Biochemist: A lone aspartate sits on a strand among the helices and loops of this site on bacterial acylphosphatase. Our binder is a nanobody, and both chains are numbered sequentially.

Target: MKGTRWLFSGRVQGVGFRWTCAERARLLGLDGWVRNLPDGRVEVLAQGPAGLVRQLLDHMKSNPGSIHVDTVTESPEPAEPAEPGFRVRR

Starting nanobody: EVQLVESGGGLVQAGGSLRLSCAASGSISSIIRMGWYRQAPGKQRVVVASIYSLGSTEYSNSVKGRFTISRDNAKNTVYLQMNSLKPEDTAVYYCWLLDSLVNHYWGQGTQVTVSS

Structure prediction before any mutation:
């Protein structure tokens, strides 16, 4: 299995991004996590079928609620999931 | 409440094959994903294979090409066909299920032992 890592910039902290991301990822059955970074970005690791991973990305880029995404940087993540589920991390 | 009943584990020579089965029963909400995890002695439990509700599959790199996950939707049953078994495949294999309410269910585990 392969993972995808994203760095989201914009109005993404303090606006419910982590909870919105985790809720959608859990309903899609994806593994991974989301966390705030000290520089104001949000980091996401999503693991699962490419189509479902893309659905998560598209949802977050649609700016749900108070979220406003300016940019997203995407990179591959070769790590395999150790545990099932999607969590909010520190 | 969902119950998972596993079968098919056992002792097999290296190069051999086994087929694991896991039947889900009880008050099952829509299934998002079913799969298999394994735990070797002294190691953490890790993913082996998953099958998603629309049929897509994922495999760990260590089993890709040797193991095949499949599902019988009418029976809520998932299978793991394990071919070309190696001693490093020795582990307790756990069935796992994720439903649409984001509940996780685990089977009791079945031992697979591959002798050289």
């Amino acid at each position: 299995m392969k993972g995808t890592r994203w760095l989201f910039s914009g109005r993404v902290q303090g606006v419910g991004f982590r909870w919105t991301c985790a809720e959608r990822a859990r309903l899609l059955g994806l593994d991974g996590w989301v966390r705030n970074l000290p520089d104001g970005r949000v980091e996401v690791l999503a693991q699962g079928p490419a189509g479902l991973v893309r659905q998560l990305l598209d949802h977050m880029k649609s700016n749900p609620g108070s979220i406003h995404v300016d940019t997203v940087t995407e990179s591959p993540e070769p790590a395999e999931p150790a545990e099932p589920g999607f969590r909010v991390r520190r | 409440e969902v119950q998972l009943v596993e079968s098919g584990g056992g002792l097999v020579q290296a190069g051999g094959s086994l087929r694991l089965s896991c039947a889900a029963s009880g008050s099952i909400s829509s299934i998002i994903r079913m799969g298999w995890y394994r735990q070797a002695p002294g190691k953490q439990r890790v993913v082996v294979a998953s099958i998603y509700s629309l049929g897509s599959t994922e495999y760990s790199n260590s089993v890709k090409g040797r193991f095949t996950i499949s599902r019988d939707n009418a029976k809520n049953t998932v299978y793991l066909q394990m071919n070309s078994l190696k001693p490093e495949d020795t582990a307790v294999y756990y069935c796992w299920l994720l439903d649409s309410l984001v509940n996780h269910y685990w089977g009791q585990g079945t031992q697979v032992t591959v002798s050289s």

How do they meet?

Structural biologist: That aspartate, target D31, forms a salt bridge with binder R33. The binder's Y52 rests against target P49 and L52, while its Y37, W96, H104 and W106 gather around target P84. The structures here are computed, so every effect on binding is a prediction, not a measurement.

Biochemist: We compare each mutant with the best design so far, the incumbent. What does E58→W/V102→W do?

Structural biologist: It is expected to reduce affinity. In CDR2, E58 lay against target M1 and P49, and in CDR3, V102 met target R26. With both tryptophans, the model finds no reliable placement, perhaps because of their bulk.

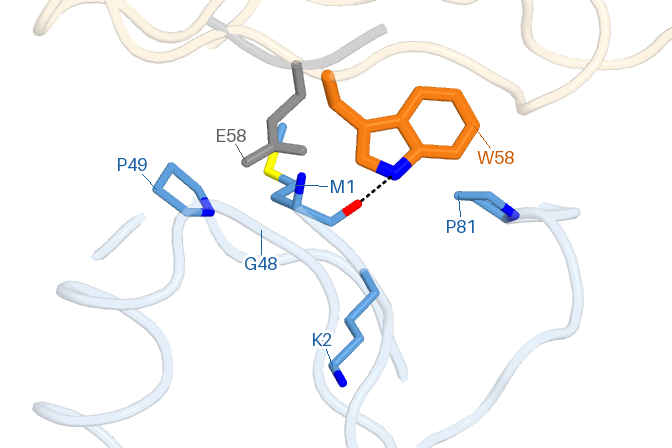
E58→W near target M1, P49 and P81, with the old side chain gray, the new one orange and target residues blue. In every panel, a dashed line is a polar contact in that particular model; the text counts only contacts that most of the models share.

Biochemist: And V102→L?

Structural biologist: The calculation favors it, making it the incumbent. Leucine keeps valine's contact with target R26 and adds neighboring L27. Its extra reach probably covers more nonpolar surface on that helix.

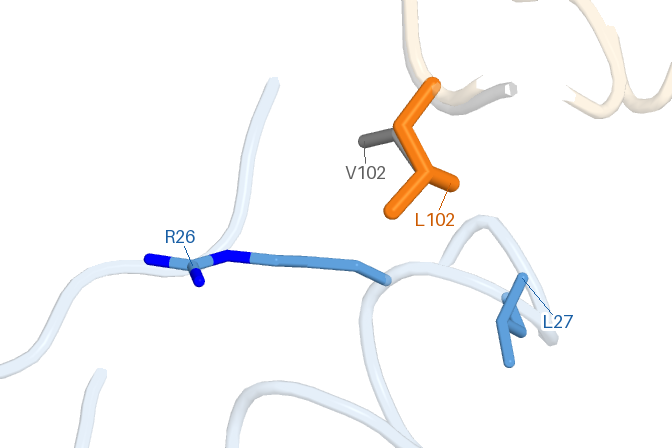
V102→L beside target R26 and L27.

Biochemist: What about S50→R/L98→Q?

Structural biologist: A large predicted loss. S50 in CDR2 had no steady partner, and L98 in CDR3 only grazed target R26 and G29. The mutant cannot be placed with confidence, so contacts offer no explanation.

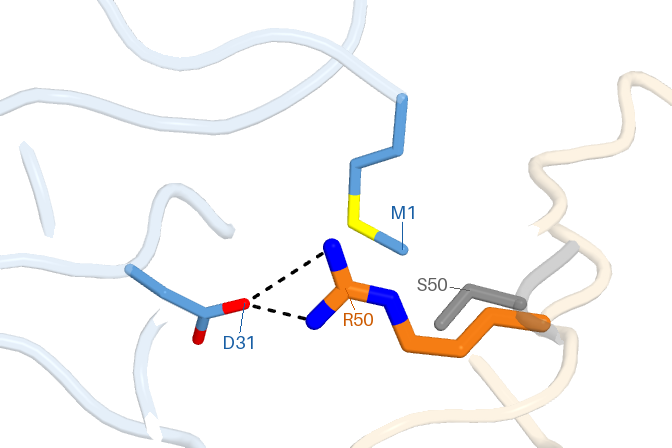
S50→R near target M1 and D31.

Biochemist: Suppose it is S50→R/L98→Q/L101→G.

Structural biologist: That is disfavored against the incumbent too. L101 in CDR3 had no consistent target contact to lose. Glycine may loosen the loop, but the binding arrangement remains uncertain.

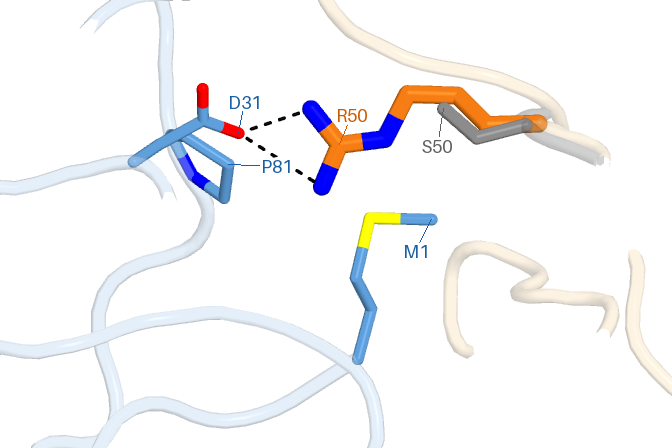
S50→R with target M1, D31 and P81.

Biochemist: How does S100→T fare?

Structural biologist: Predicted binding is essentially unchanged, so serine stays. Either residue at this CDR3 position just brushes target L27, apparently leaving the added methyl little to do.

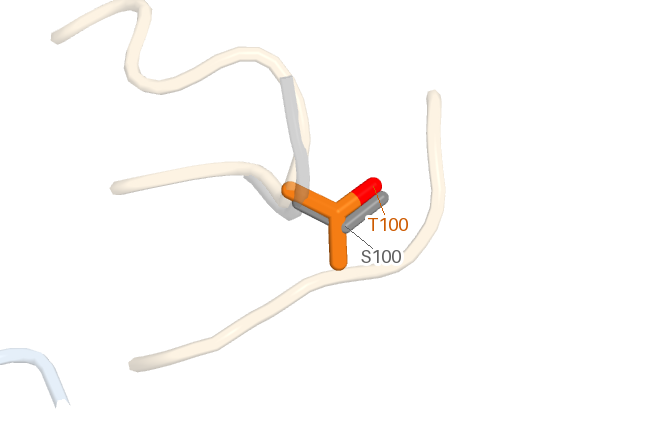
S100→T, with no target residue near enough to show.

Biochemist: R33→L/W96→M?

Structural biologist: Less likely to bind, by the model. R33 in CDR1 paired with target D31 and hydrogen-bonded to the backbone of G29, neither of which a leucine side chain can do. W96 in CDR3 also gives up its ring against target P84. No dependable pose emerges, and either edit could be responsible.

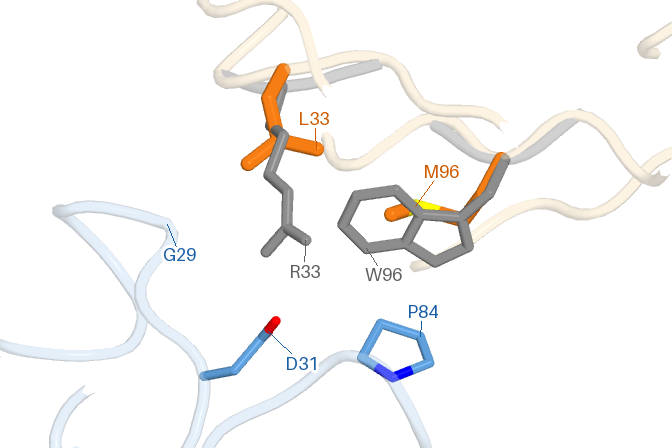
R33→L/W96→M laid onto the earlier design's pose, with target G29, D31 and P84.

Biochemist: What comes of L54→G/W96→F?

Structural biologist: A large predicted gain, and both edits carry forward. Position 54 in CDR2 has no steady contact before or after, while phenylalanine meets target P84 as tryptophan did. The smaller ring may fit better, or glycine may ease the loop's turn; the contacts don't decide it.

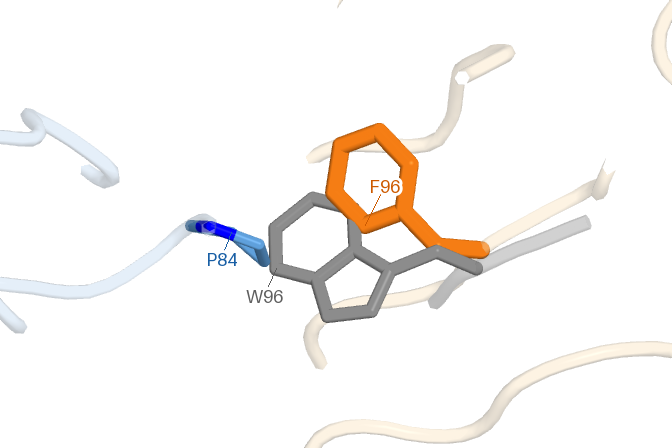
W96→F beside target P84.

Biochemist: And Y52→V, in CDR2?

Structural biologist: The calculation strongly disfavors it. Tyrosine covered target P49 and L52, and with valine the model settles on no clear pose. A short, branched side chain probably cannot span that patch.

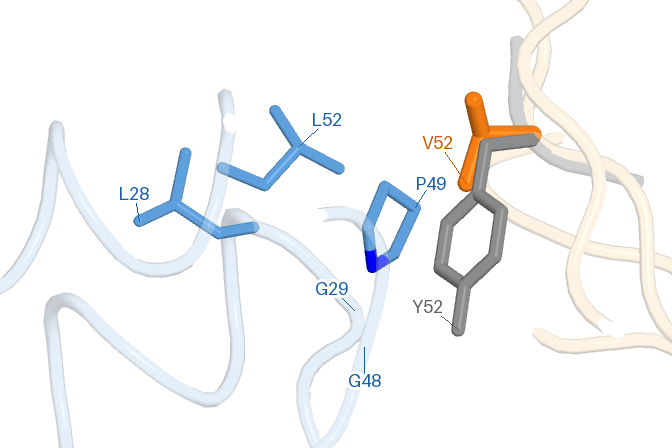
Y52→V superimposed on the earlier design's pose, near target G29, P49 and L52.

Biochemist: What about L98→R/S100→Y?

Structural biologist: Affinity is expected to fall sharply. L98 sat against target G29, and S100 skimmed target L27. Two larger residues might crowd the end of that helix, though the mutant's placement is too uncertain to tell.

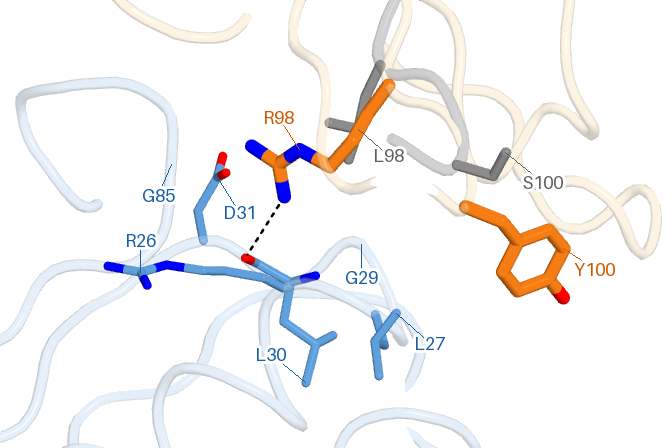
L98→R/S100→Y near target R26, L27 and G29.

Biochemist: How about S50→R/Y52→W/L98→Q?

Structural biologist: It is expected to enhance affinity and becomes the incumbent. R50 makes a salt bridge to target D31, where serine had no partner. W52 keeps target P49 and L52, spreads over G29 and G48, and hydrogen-bonds to the backbone of L28 and G29. Q98 trades packing at target G29 for a hydrogen bond to the R26 backbone, and binder R33 now lies against that glycine.

Glycines leave the target's backbone exposed, which plausibly suits a flat ring and hydrogen-bond donors. Binder R50 and Q98 were disfavored together earlier, so tryptophan may help seat them, although G54 and F96 have also arrived since.

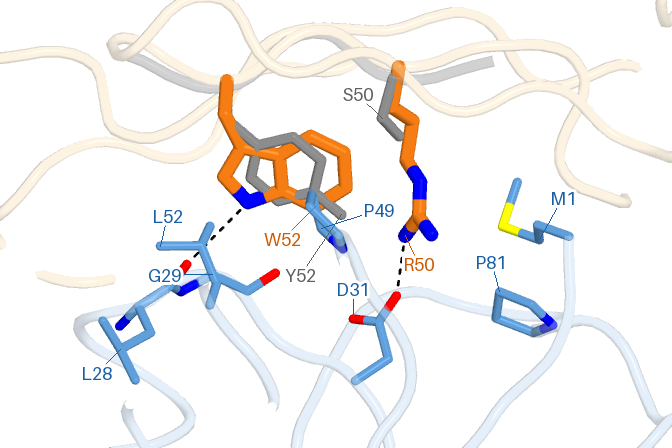
Y52→W and S50→R with target L28, G29, D31, P49 and L52.

Biochemist: What does R50→N/E58→R/F96→G give?

Structural biologist: A steep predicted loss. N50 hardly reaches target D31. R58 picks up that salt bridge and keeps target M1, but leaves G48 and P49. Binder G96 and H104 both lose target P84, and W52 loses its bond to target L28. The replacement charge pair seems insufficient to offset all that.

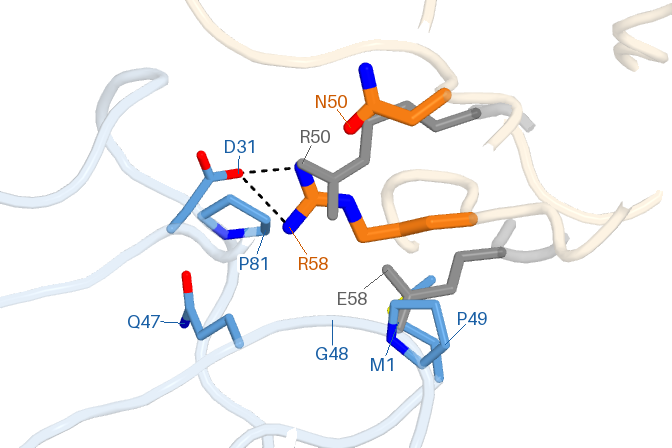
E58→R and R50→N near target M1, D31 and P49.

Biochemist: W52→M on its own?

Structural biologist: Far less likely to bind, by the model, which no longer finds a convincing pose. Flexible methionine lacks the broad ring that covered target G29, G48, P49 and L52, as well as its hydrogen-bond donor. Hydrophobicity alone seems inadequate here.

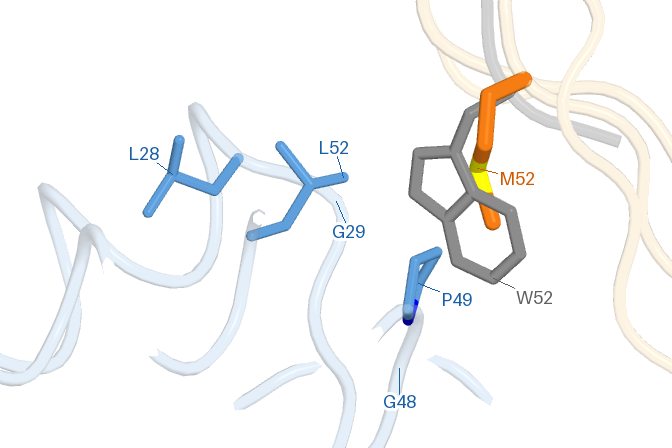
W52→M among target L28, G29, G48, P49 and L52.

Biochemist: And F96→A?

Structural biologist: It is expected to reduce affinity greatly. Alanine falls short of target P84, and binder H104 loses that proline too. Binder R50 gains contact with target M1, while R33 stops packing against target G29. The phenyl ring may both cover the proline and organize its own neighbors.

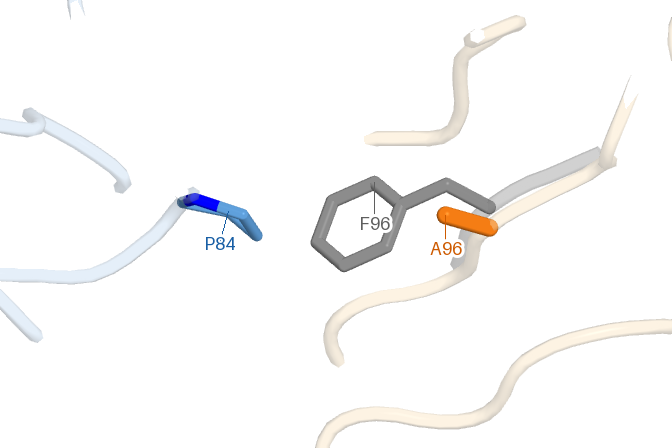
F96→A beside target P84.

Biochemist: What happens with F96→W/L102→I?

Structural biologist: The pair is heavily disfavored by the calculation. W96 still meets target P84, and I102 still meets target R26 and L27, so the contacts don't explain it. Ring size or side-chain branching could matter, but the edits aren't separated.

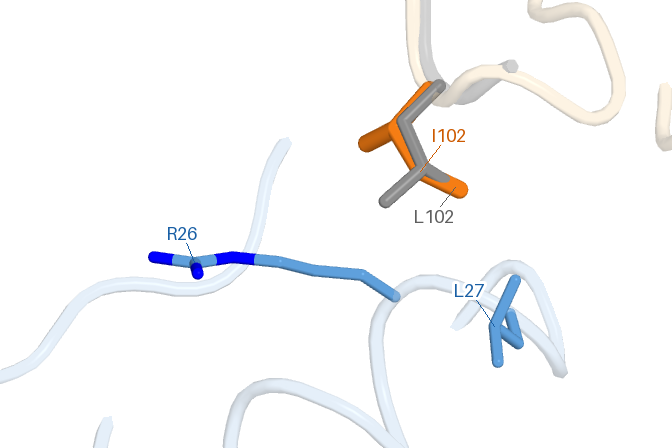
L102→I beside target R26 and L27.

Biochemist: W52→Y/F96→M?

Structural biologist: A large loss is predicted. Tyrosine keeps target G29, P49 and L52 but gives up G48 and the backbone bond to L28. Methionine only grazes target P84, and framework V47 and N61 lose contacts with target P81 and M1, respectively. Both aromatic patches appear less fully covered.

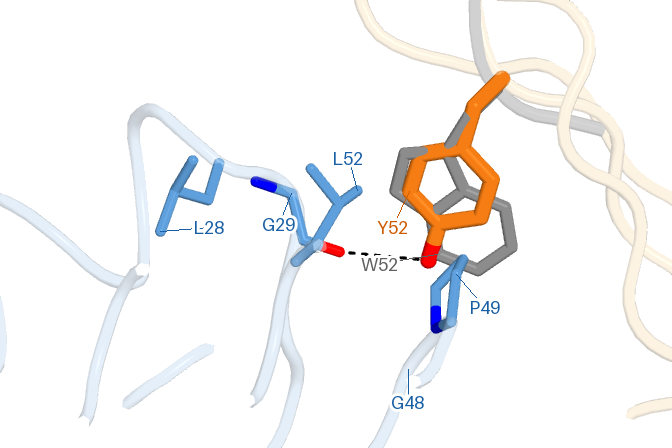
W52→Y with target L28, G29, G48, P49 and L52.

Biochemist: How does R50→S/F96→E compare?

Structural biologist: The model makes it much less likely to bind. Neither new residue has a steady partner, so the binder loses R50's bridge to target D31 and F96's packing against target P84. Framework contacts with target E80 and P81 also slip. A carboxylate is probably ill suited to proline's nonpolar ring.

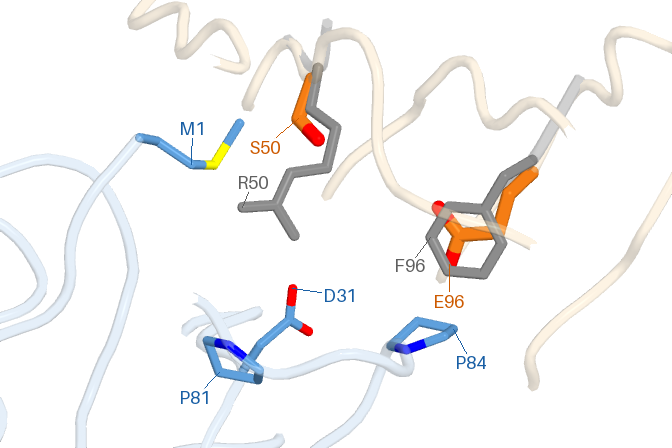
R50→S/F96→E near target D31 and P84.

Biochemist: And R50→S/W52→M?

Structural biologist: Strongly disfavored by the calculation, with no trustworthy pose. It removes a charge partner for target D31 and the ring over target G29 and P49. W52→M alone was already a large predicted loss, so serine's share is unclear.

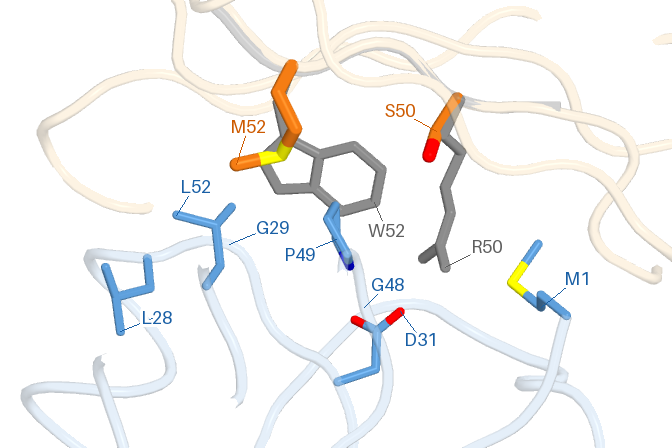
R50→S/W52→M laid onto the earlier design's pose, with target G29, D31 and P49.

Biochemist: What about R50→W/E58→F?

Structural biologist: Expected affinity drops substantially. W50 touches target M1 in place of the bridge to D31. F58 keeps target M1 but exchanges G48 and P49 for P81. Binder W52 gains target M1 and loses its bond to L28, while binder V47 loses that methionine. Aromatic packing here apparently cannot replace the former interactions.

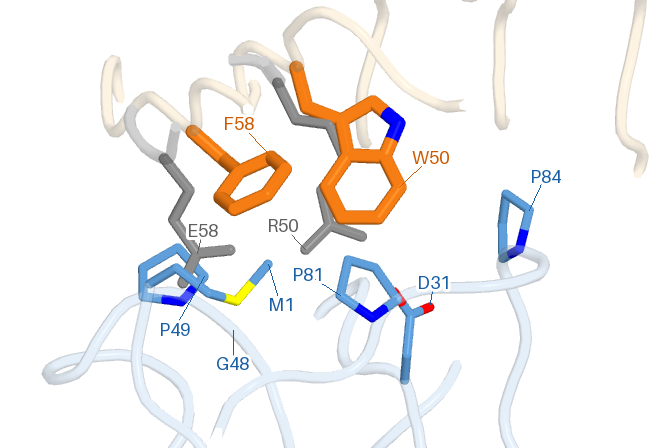
R50→W/E58→F near target M1, D31, P49 and P81.

Biochemist: Which design comes out best overall?

Structural biologist: The one carrying S50→R/Y52→W/L54→G/W96→F/L98→Q/V102→L. The calculation strongly favors it over the start and models its interface confidently.

Final nanobody: EVQLVESGGGLVQAGGSLRLSCAASGSISSIIRMGWYRQAPGKQRVVVARIWSGGSTEYSNSVKGRFTISRDNAKNTVYLQMNSLKPEDTAVYYCFLQDSLLNHYWGQGTQVTVSS

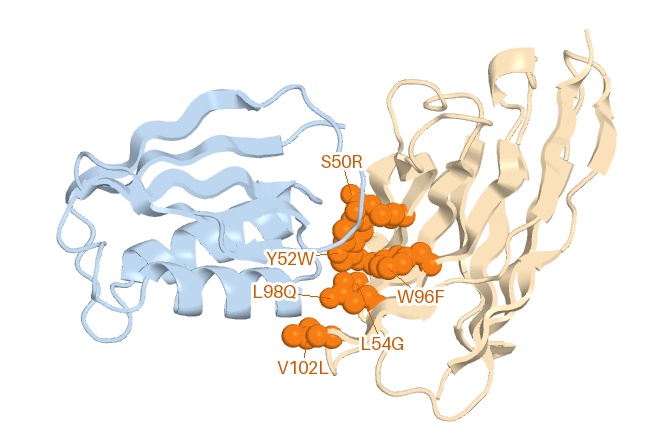
The final complex, with the target pale blue, the binder pale orange and side chains that differ from the start as orange spheres.

Biochemist: So what does this target want from a binder?

Structural biologist: The predictions favor arginines at binder positions 33 and 50 to pair with target D31. At 52 they favor tryptophan, which covers the target's glycine and proline patch and bonds to exposed backbone. At 96 they favor phenylalanine, joining binder Y37, H104 and W106 around target P84. Leucine at 102 extends the packing along the target helix. Single edits support the choices at 52, 96 and 102, whereas the arginines, G54, E58 and Q98 were judged only in combinations.

The predictions argue against small or nonaromatic residues at 52 and 96, and against combinations that give up either arginine. Extra bulk is no general remedy, and even conservative edits that keep the same partners can bring a large predicted loss.